# Nanobody substitutions against an ArsF family nitroreductase subunit

The target was a Bacteroidales nitrophenyl compound nitroreductase subunit ArsF family protein.

Target sequence: MKKALLMLALAMGMFSCSTKSTETQTDQAQVAENVKDHVELVYFHGKQRCITCRAIEKYSQEVVDSLVTSGVPADELTFNVVDINENEAMADSYEVIGSSLYLVKFDNGQETRDNLTEFGFGYAKNKPDVFKQGLTDKIKTALK

Starting nanobody, numbered sequentially along the chain: EVQLVESGGGLVQAGGSLRLSCVASGINLDDSAIAWYRQPPGNERDWVATIAPSVQLYADSVKGRFTVSRDNAKNTLYLQMNSLEPEDTATYYCWDDGYDIWGQGTLVTVSS

Predicted starting complex, target first:
């Protein structure tokens, strides 16, 4: 959360003066892009919350909290919960229309999205320990 | 009241096909998230597929071989199973994620 907010503030080009936006914004965008390595776990949901949907959200939060407590810096790993109906632009960018789980890696200015939705539906409700261990392993791999 | 009833299970040879049905009562399928699970002999229930408004999701082990669909006029879900393998032998259940109800199950046996 903190690193994503900081990266967004830098990416949005919050700046002191409009008259110098041309040259300075270009340089700042490249520098911000180069220093924003991190991993985000993103869970999208709609208005109707199913039992499996709630399990995915709950156990994803538990995995992220556990990793941060065990030493992963809080600015390198965040968990974002997104209401599709309140964030249509983000939902459109991911092309989601229902409950979806994504592991997103920002590495040297490059964004990659790993769709874990089927993994979440397959394990989170029925085999939560398998879900949590598998998600932990996937996040650790993305953090390397 | 709210009820799910599976049917269509049976014995089939490896490489064969089978279609399972799940008839829903008291549930509007257009608004429901319903999943197929299977329980292999001596094992726990494993997720197979989910159908919900605008999404169809599959376990990796069945992707490309199984297709989930619905017929709203009959209030029925289907699981089309193609290229069956002995590892697909299980009791298959449908489950409504909103009401947290299960059907009674239908046994599929795939012989080598």
């Amino acid at each position: 959360m903190k690193k994503a907010l900081l990266m967004l503030a830098l990416a949005m080009g919050m700046f002191s003066c409009s008259t110098k936006s041309t040259e300075t914004q270009t340089d700042q965008a490249q520098v911000a892009e180069n220093v924003k390595d991190h991993v985000e776990l993103v869970y999208f949901h709609g208005k109707q919350r199913c039992i499996t949907c709630r399990a995915i959200e709950k156990y994803s939060q538990e995995v992220v909290d556990s990793l941060v407590t065990s030493g992963v810096p809080a600015d390198e790993l965040t968990f974002n919960v997104v209401d599709i109906n309140e964030n249509e632009a983000m939902a459109d960018s991911y092309e989601v229309i229902g409950s979806s789980l994504y592991l997103v890696k920002f590495d040297n200015g490059q964004e990659t999205r790993d769709n874990l939705t089927e993994f979440g539906f397959g394990y989170a409700k029925n085999k939560p320990d398998v879900f949590k261990q598998g998600l932990t392993d996937k996040i650790k791999t993305a953090l390397k | 009241e709210v009820q799910l009833v599976e049917s269509g299970g049976g014995l089939v040879q490896a490489g064969g096909s089978l279609r399972l049905s799940c008839v829903a009562s008291g549930i509007n399928l257009d608004d429901s998230a319903i999943a197929w699970y299977r329980q292999p002999p001596g094992n726990e229930r494993d997720w197979v597929a989910t159908i919900a408004p605008s999404v169809q999701l599959y376990a990796d082990s069945v992707k490309g071989r199984f297709t989930v669909s619905r017929d709203n006029a009959k209030n029925t879900l289907y699981l089309q199973m193609n290229s069956l393998e002995p590892e697909d032998t299980a009791t298959y259940y449908c489950w409504d994620d909103g009401y947290d109800i299960w059907g009674q199950g239908t046994l599929v046996t795939v012989s080598s």

All structures and binding outcomes below were predicted by computation, not measured.

## CDR3 and the target's Cys50–Thr52 segment

Step 1 introduced Asp97Thr into the starting binder, the initial template. Asp97 lay against target Cys50, Ile51 and Thr52, hydrogen-bonding to the Ile51 and Thr52 backbone and the Thr52 side chain. Binding was predicted to be compromised. No reliable pose emerged, perhaps because one hydroxyl could not replace a carboxylate accepting several hydrogen bonds.

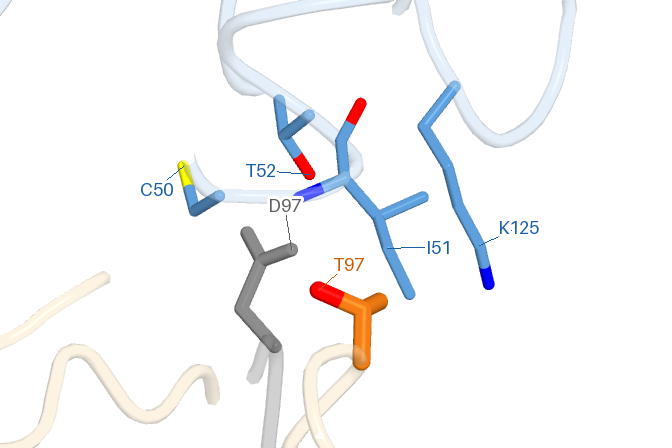
Asp97Thr overlaid on the template pose, with the old side chain gray, the new one orange and target Cys50, Ile51, Thr52 and Lys125 blue. Each close-up shows one of several predicted models, with close polar atoms joined by dashes; a bond that most other predictions lack is treated as absent in the text.

Step 2 replaced the same aspartate with an aromatic residue, Asp97Tyr. Predicted binding came out weaker than for the template. The binder could not be placed confidently, and the ring probably suited this polar site poorly.

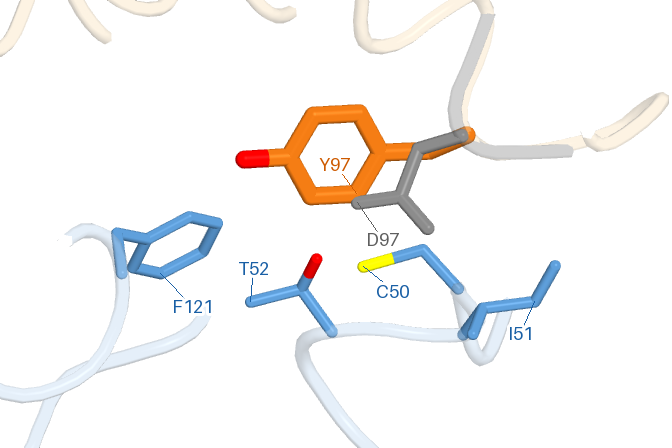
Asp97Tyr overlaid on the template pose, near target Cys50, Ile51, Thr52 and Phe121.

## CDR2 and CDR3 contacts

Step 3 made Ser54Val in CDR2, where the serine rested on target Ile97. The variant was likely a poorer binder than the template. Its pose was uncertain, leaving unexplained why a hydrophobic residue fared badly beside an isoleucine.

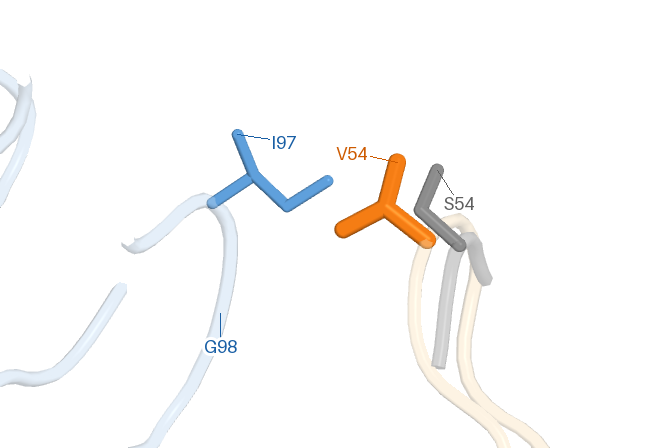
Ser54Val beside target Ile97 and Gly98.

Step 4 tested Asp97Leu at the binder's contact with target Cys50–Thr52. Judged against the template, it diminished predicted binding. No dependable pose was found. Leucine resembles aspartate in branching, but its side chain cannot hydrogen-bond, which suggested that shape alone was insufficient.

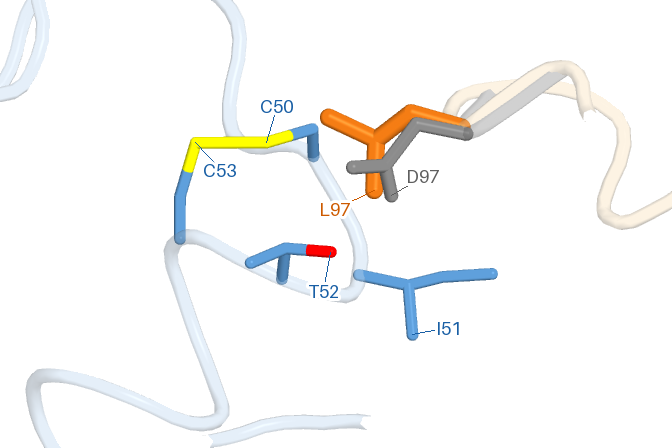
Asp97Leu overlaid on the template pose, near target Cys50, Ile51, Thr52 and Cys53.

Step 5 made Asp100Tyr in CDR3, where the aspartate touched only target Ile51. Modeling suggested that the binder lost affinity. Its placement became uncertain, and the single original contact offered no clear reason.

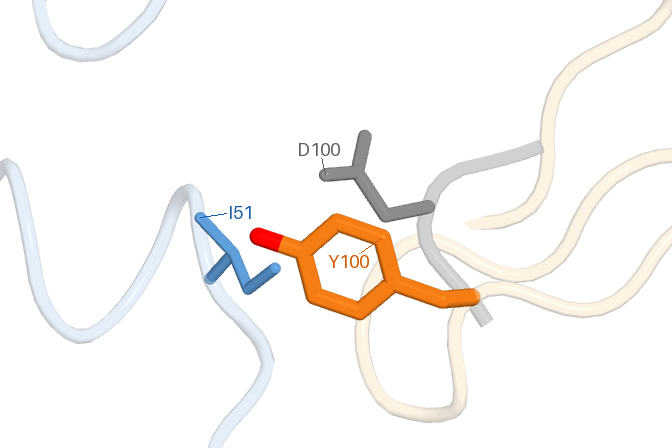
Asp100Tyr beside target Ile51.

In step 6, Asp97Val put a small branched hydrocarbon in place of the carboxylate facing target Ile51 and Thr52. Binding was expected to suffer. The pose was again unresolved, consistent with a need for the aspartate's hydrogen bonds.

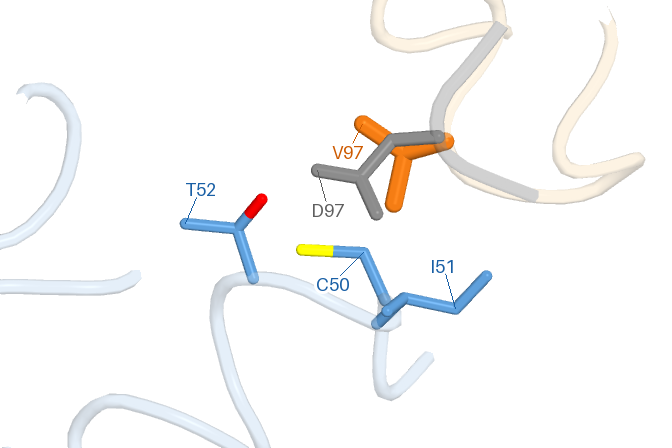
Asp97Val overlaid on the template pose, near target Cys50, Ile51 and Thr52.

Step 7 made Tyr58Phe in CDR2, at a residue whose backbone hydrogen-bonded to target Glu118. Predicted binding came out about equal to the template's, and the substitution was not kept. Phe58 only grazed Glu118, so neither the hydroxyl nor that backbone bond seemed essential.

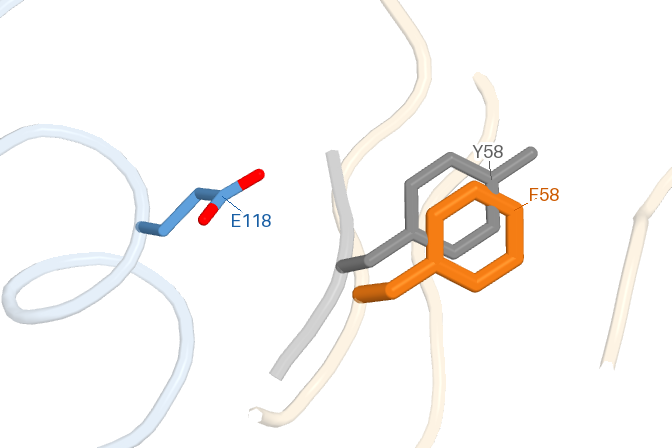
Tyr58Phe beside target Glu118.

Step 8, Asp100Ile, offered target Ile51 an aliphatic partner in place of the binder's aspartate. This was likely a poorer binder than the template. No convincing pose was obtained, so the hydrophobic match apparently did not make up for losing the aspartate.

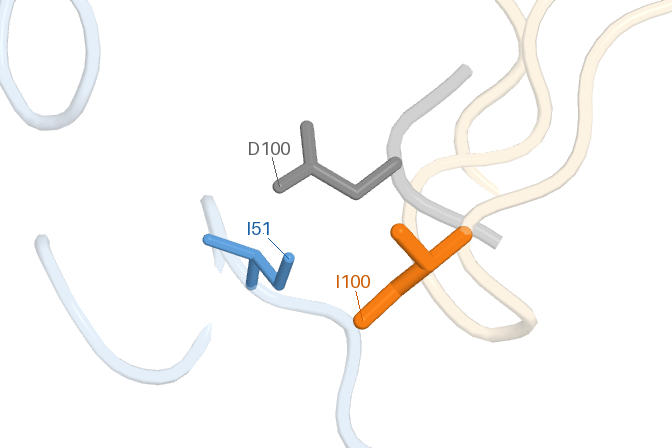
Asp100Ile beside target Ile51.

Step 9 reversed the charge at that same contact with Asp100Lys. Relative to the template, computed binding was diminished, and the pose was unreliable. Aromatic, aliphatic and basic replacements had all fared worse, so Asp100 may have supported the CDR3 conformation, although its contacts did not establish this.

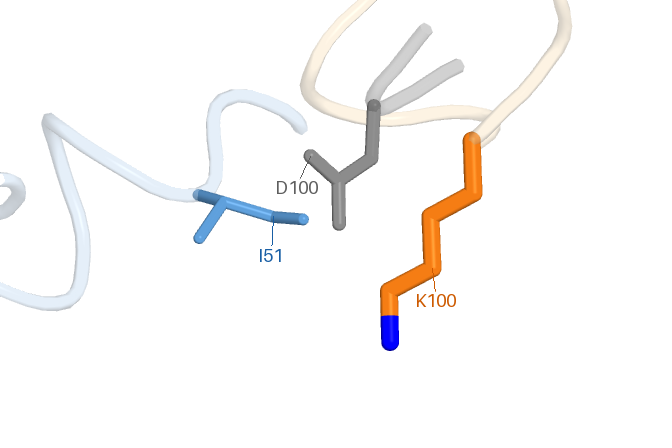
Asp100Lys beside target Ile51.

## The polar site at target Thr52

Step 10, Asp97Glu, lengthened the side chain that hydrogen-bonded to target Ile51 and Thr52. Modeling suggested that the binder retained its affinity, and the template stayed unchanged. In a different pose, Glu97 bonded to both the backbone and side chain of Thr52. Target Ile51 and Thr52 begin a helix, where exposed backbone NH groups commonly attract a carboxylate, which could explain why either acid served.

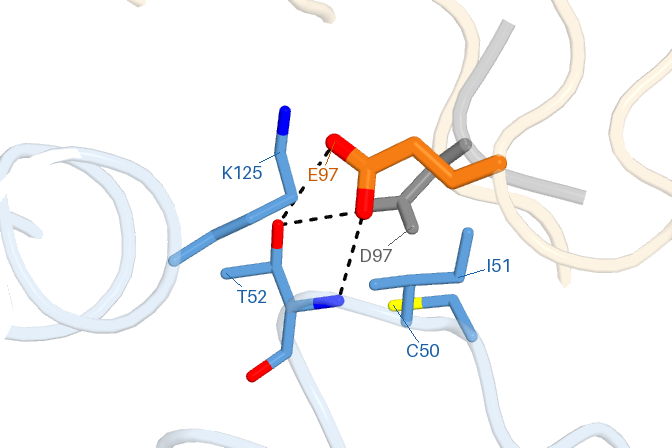
Asp97Glu near target Cys50, Ile51, Thr52 and Lys125.

Step 11 exchanged the same hydrogen-bonding aspartate for a flexible thioether, Asp97Met. Binding was predicted to be impaired. No trustworthy pose resulted. Methionine has roughly the reach of glutamate, so the missing carboxylate was a likelier cause than length.

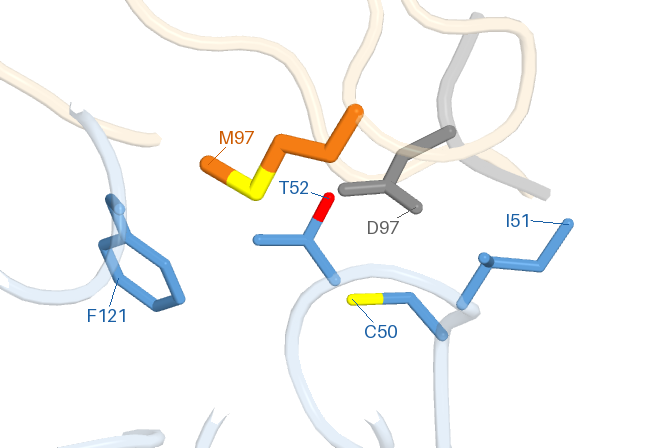
Asp97Met overlaid on the template pose, near target Cys50, Ile51, Thr52 and Phe121.

Step 12, Asp97Asn, converted that carboxylate to an amide. Modeled binding came out weaker than for the template, and the pose could not be settled. Because asparagine nearly matches aspartate in size and shape, this pointed to a need for negative charge or two acceptor oxygens.

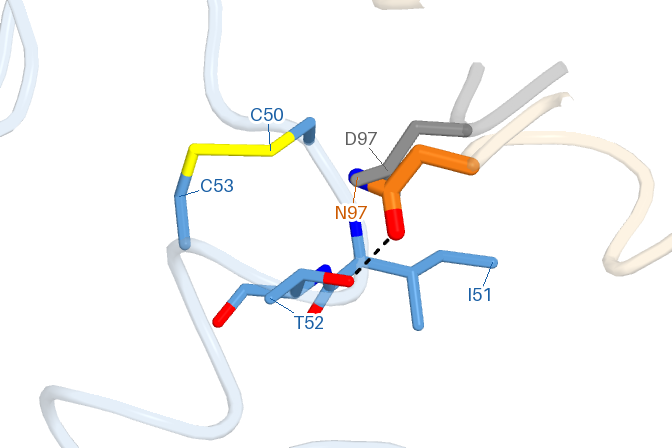
Asp97Asn overlaid on the template pose, near target Cys50, Ile51, Thr52 and Cys53.

## CDR2 and the helix bearing target Phe121

Step 13 made Leu57Ile, where the binder's leucine packed against target Thr117, Glu118 and Phe121. The variant was likely a better binder and became the template. The pose shifted, with Ile57 keeping Glu118 and Phe121. Binder Pro53 replaced Ser54 against target Ile97, and binder Val55 reached Thr117 and Glu118. The framework lost its Tyr37 contact with target Asn126 and its Asp46 salt bridge to target Lys127. The predicted gain may have come from reseating CDR2 as a whole.

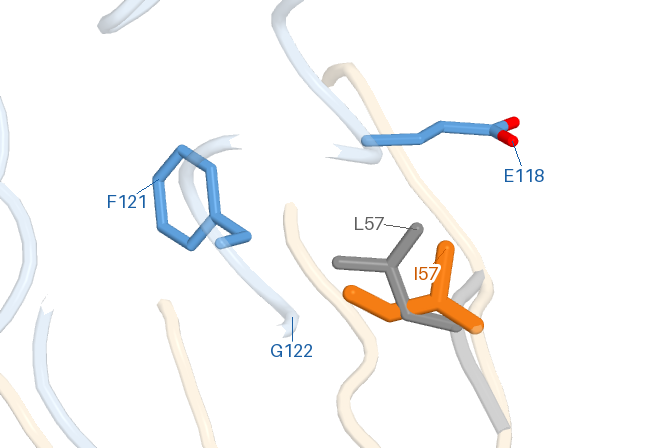
Leu57Ile near target Glu118, Phe121 and Gly122, with the earlier binder overlaid on the new pose.

Step 14 added Ala52Phe to the Ile57 template, in which the alanine touched target Phe121. Against that template, predicted binding was diminished. Phe52 contacted target Cys53 and Phe121, but binder Pro53 left target Ile97, Val55 left target Glu118, and Asp97 lost a main-chain hydrogen bond with target Ile51. In this pose, the ring appeared to displace neighboring contacts.

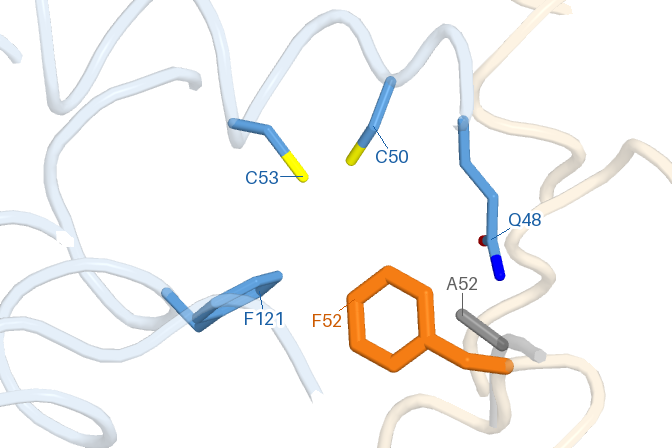
Ala52Phe near target Gln48, Cys50, Cys53 and Phe121, with the earlier binder overlaid on the new pose.

Step 15 made Ile57Tyr, replacing the isoleucine that lay on target Glu118 and Phe121. Modeling suggested a large gain in affinity, and this variant became the template. Tyr57 covered target Thr117, Glu118 and Phe121 and hydrogen-bonded to the backbone of target Ser99. The pose shifted again, restoring the Tyr37 and Asp46 contacts and bringing binder Trp47 onto Glu118, while the contacts Pro53 and Val55 had gained in step 13 disappeared. Tyrosine probably suited the site because its ring could lie along the helix while its hydroxyl reached the adjacent loop.

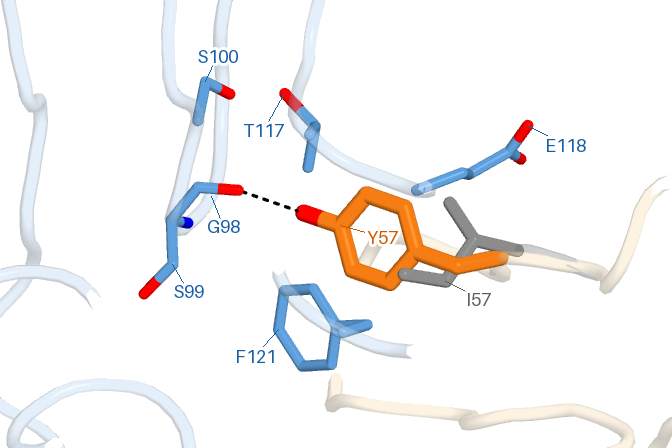
Ile57Tyr near target Ser99, Thr117, Glu118 and Phe121, with the earlier binder overlaid on the new pose.

Step 16 introduced Ala52Phe into the Tyr57 template, where the alanine had no consistent target contact. Binding was predicted to improve, and the substitution was carried forward. Phe52 packed against target Cys50, Cys53 and Phe121 without costing contacts elsewhere. The pose adopted with Tyr57 had apparently left hydrophobic space for a ring, which would explain why the outcome was opposite to that of step 14.

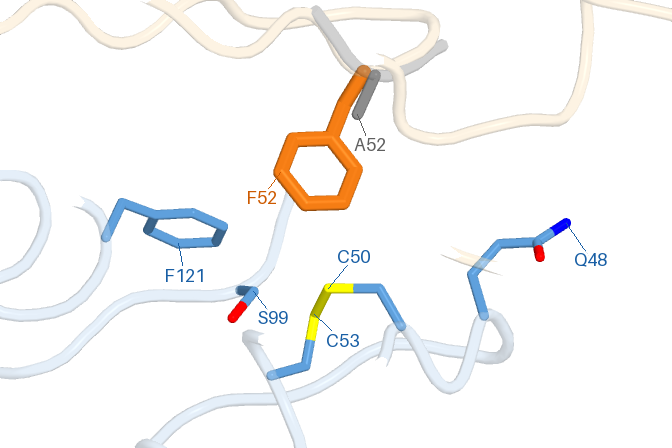
Ala52Phe near target Cys50, Cys53, Ser99 and Phe121.

Step 17 tested Tyr58His in the Phe52+Tyr57 template, at the binder's backbone hydrogen bond to target Glu118. Predicted binding came out weaker than for the template. His58 made only marginal contact with Glu118. Binder Ala33 gained target Cys50, Pro53 gained target Gln48, and Tyr37 switched from packing to hydrogen bonding with target Asn126. However, the bonds from binder Arg45 to Asn126 and Asp46 to target Lys127 were lost. Since Phe58 had also drawn away from Glu118 without penalty in the starting design, these framework losses were the likelier cause.

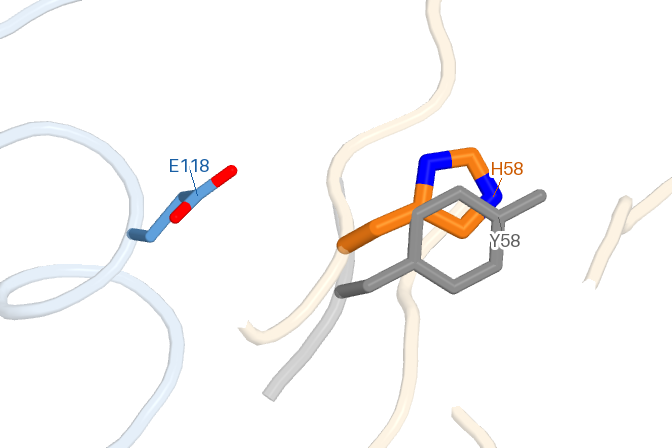
Tyr58His beside target Glu118.

Step 18 made Thr50Tyr, where the binder's threonine packed on target Phe121. This was likely a far poorer binder than the template and was not kept. Tyr50 still touched Phe121, and binder Asp97 gained packing on target Ile51, but the Arg45 hydrogen bond to target Asn126 and the Trp47 contact with target Glu118 were lost. Another large ring may have crowded a surface already occupied by binder Trp47, Phe52 and Tyr57.

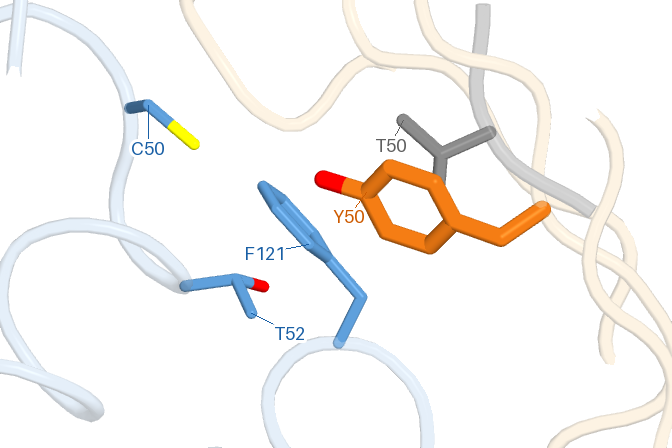
Thr50Tyr near target Cys50, Thr52 and Phe121.

## The whole interface

The best design came from step 16 and carried Ala52Phe+Leu57Tyr relative to the start. It was predicted to bind far better than the starting nanobody, with a confidently modeled interface.

Final sequence: EVQLVESGGGLVQAGGSLRLSCVASGINLDDSAIAWYRQPPGNERDWVATIFPSVQYYADSVKGRFTVSRDNAKNTLYLQMNSLEPEDTATYYCWDDGYDIWGQGTLVTVSS

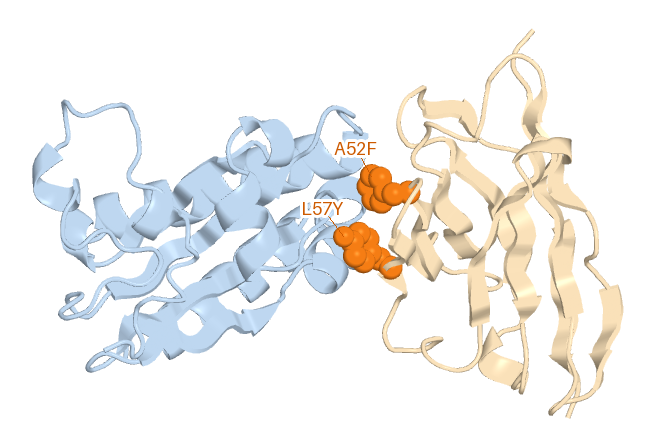
The final complex, with the target pale blue, the binder pale orange and the substituted Phe52 and Tyr57 side chains as orange spheres.

The predictions favored two main features. The first was a carboxylate at binder position 97, hydrogen-bonded at the start of the target's Ile51–Cys53 helix. Aspartate and glutamate both served, whereas every neutral replacement tested fared worse. The second was aromatic packing around target Phe121, with binder Tyr57 also reaching the target Ser99 backbone and binder Phe52 covering target Cys50 and Cys53. Phe52 helped alongside Tyr57 but was unfavorable alongside Ile57.

Positions left untested completed the modeled interface. Binder Trp47 lay on target Glu118, Phe121 and Gly122, and binder Trp95 on target Ile51 and Lys125. Binder Tyr37 and Arg45 met target Asn126, while binder Asp46 and Lys63 formed salt bridges with target Lys127 and Glu118, respectively.

Elsewhere in the binder, the predictions favored keeping Asp100, Ser54, the compact Thr50, and tyrosine or phenylalanine at position 58. They argued against removing either CDR3 acid, and against valine at 54, histidine at 58 or a bulky ring at 50.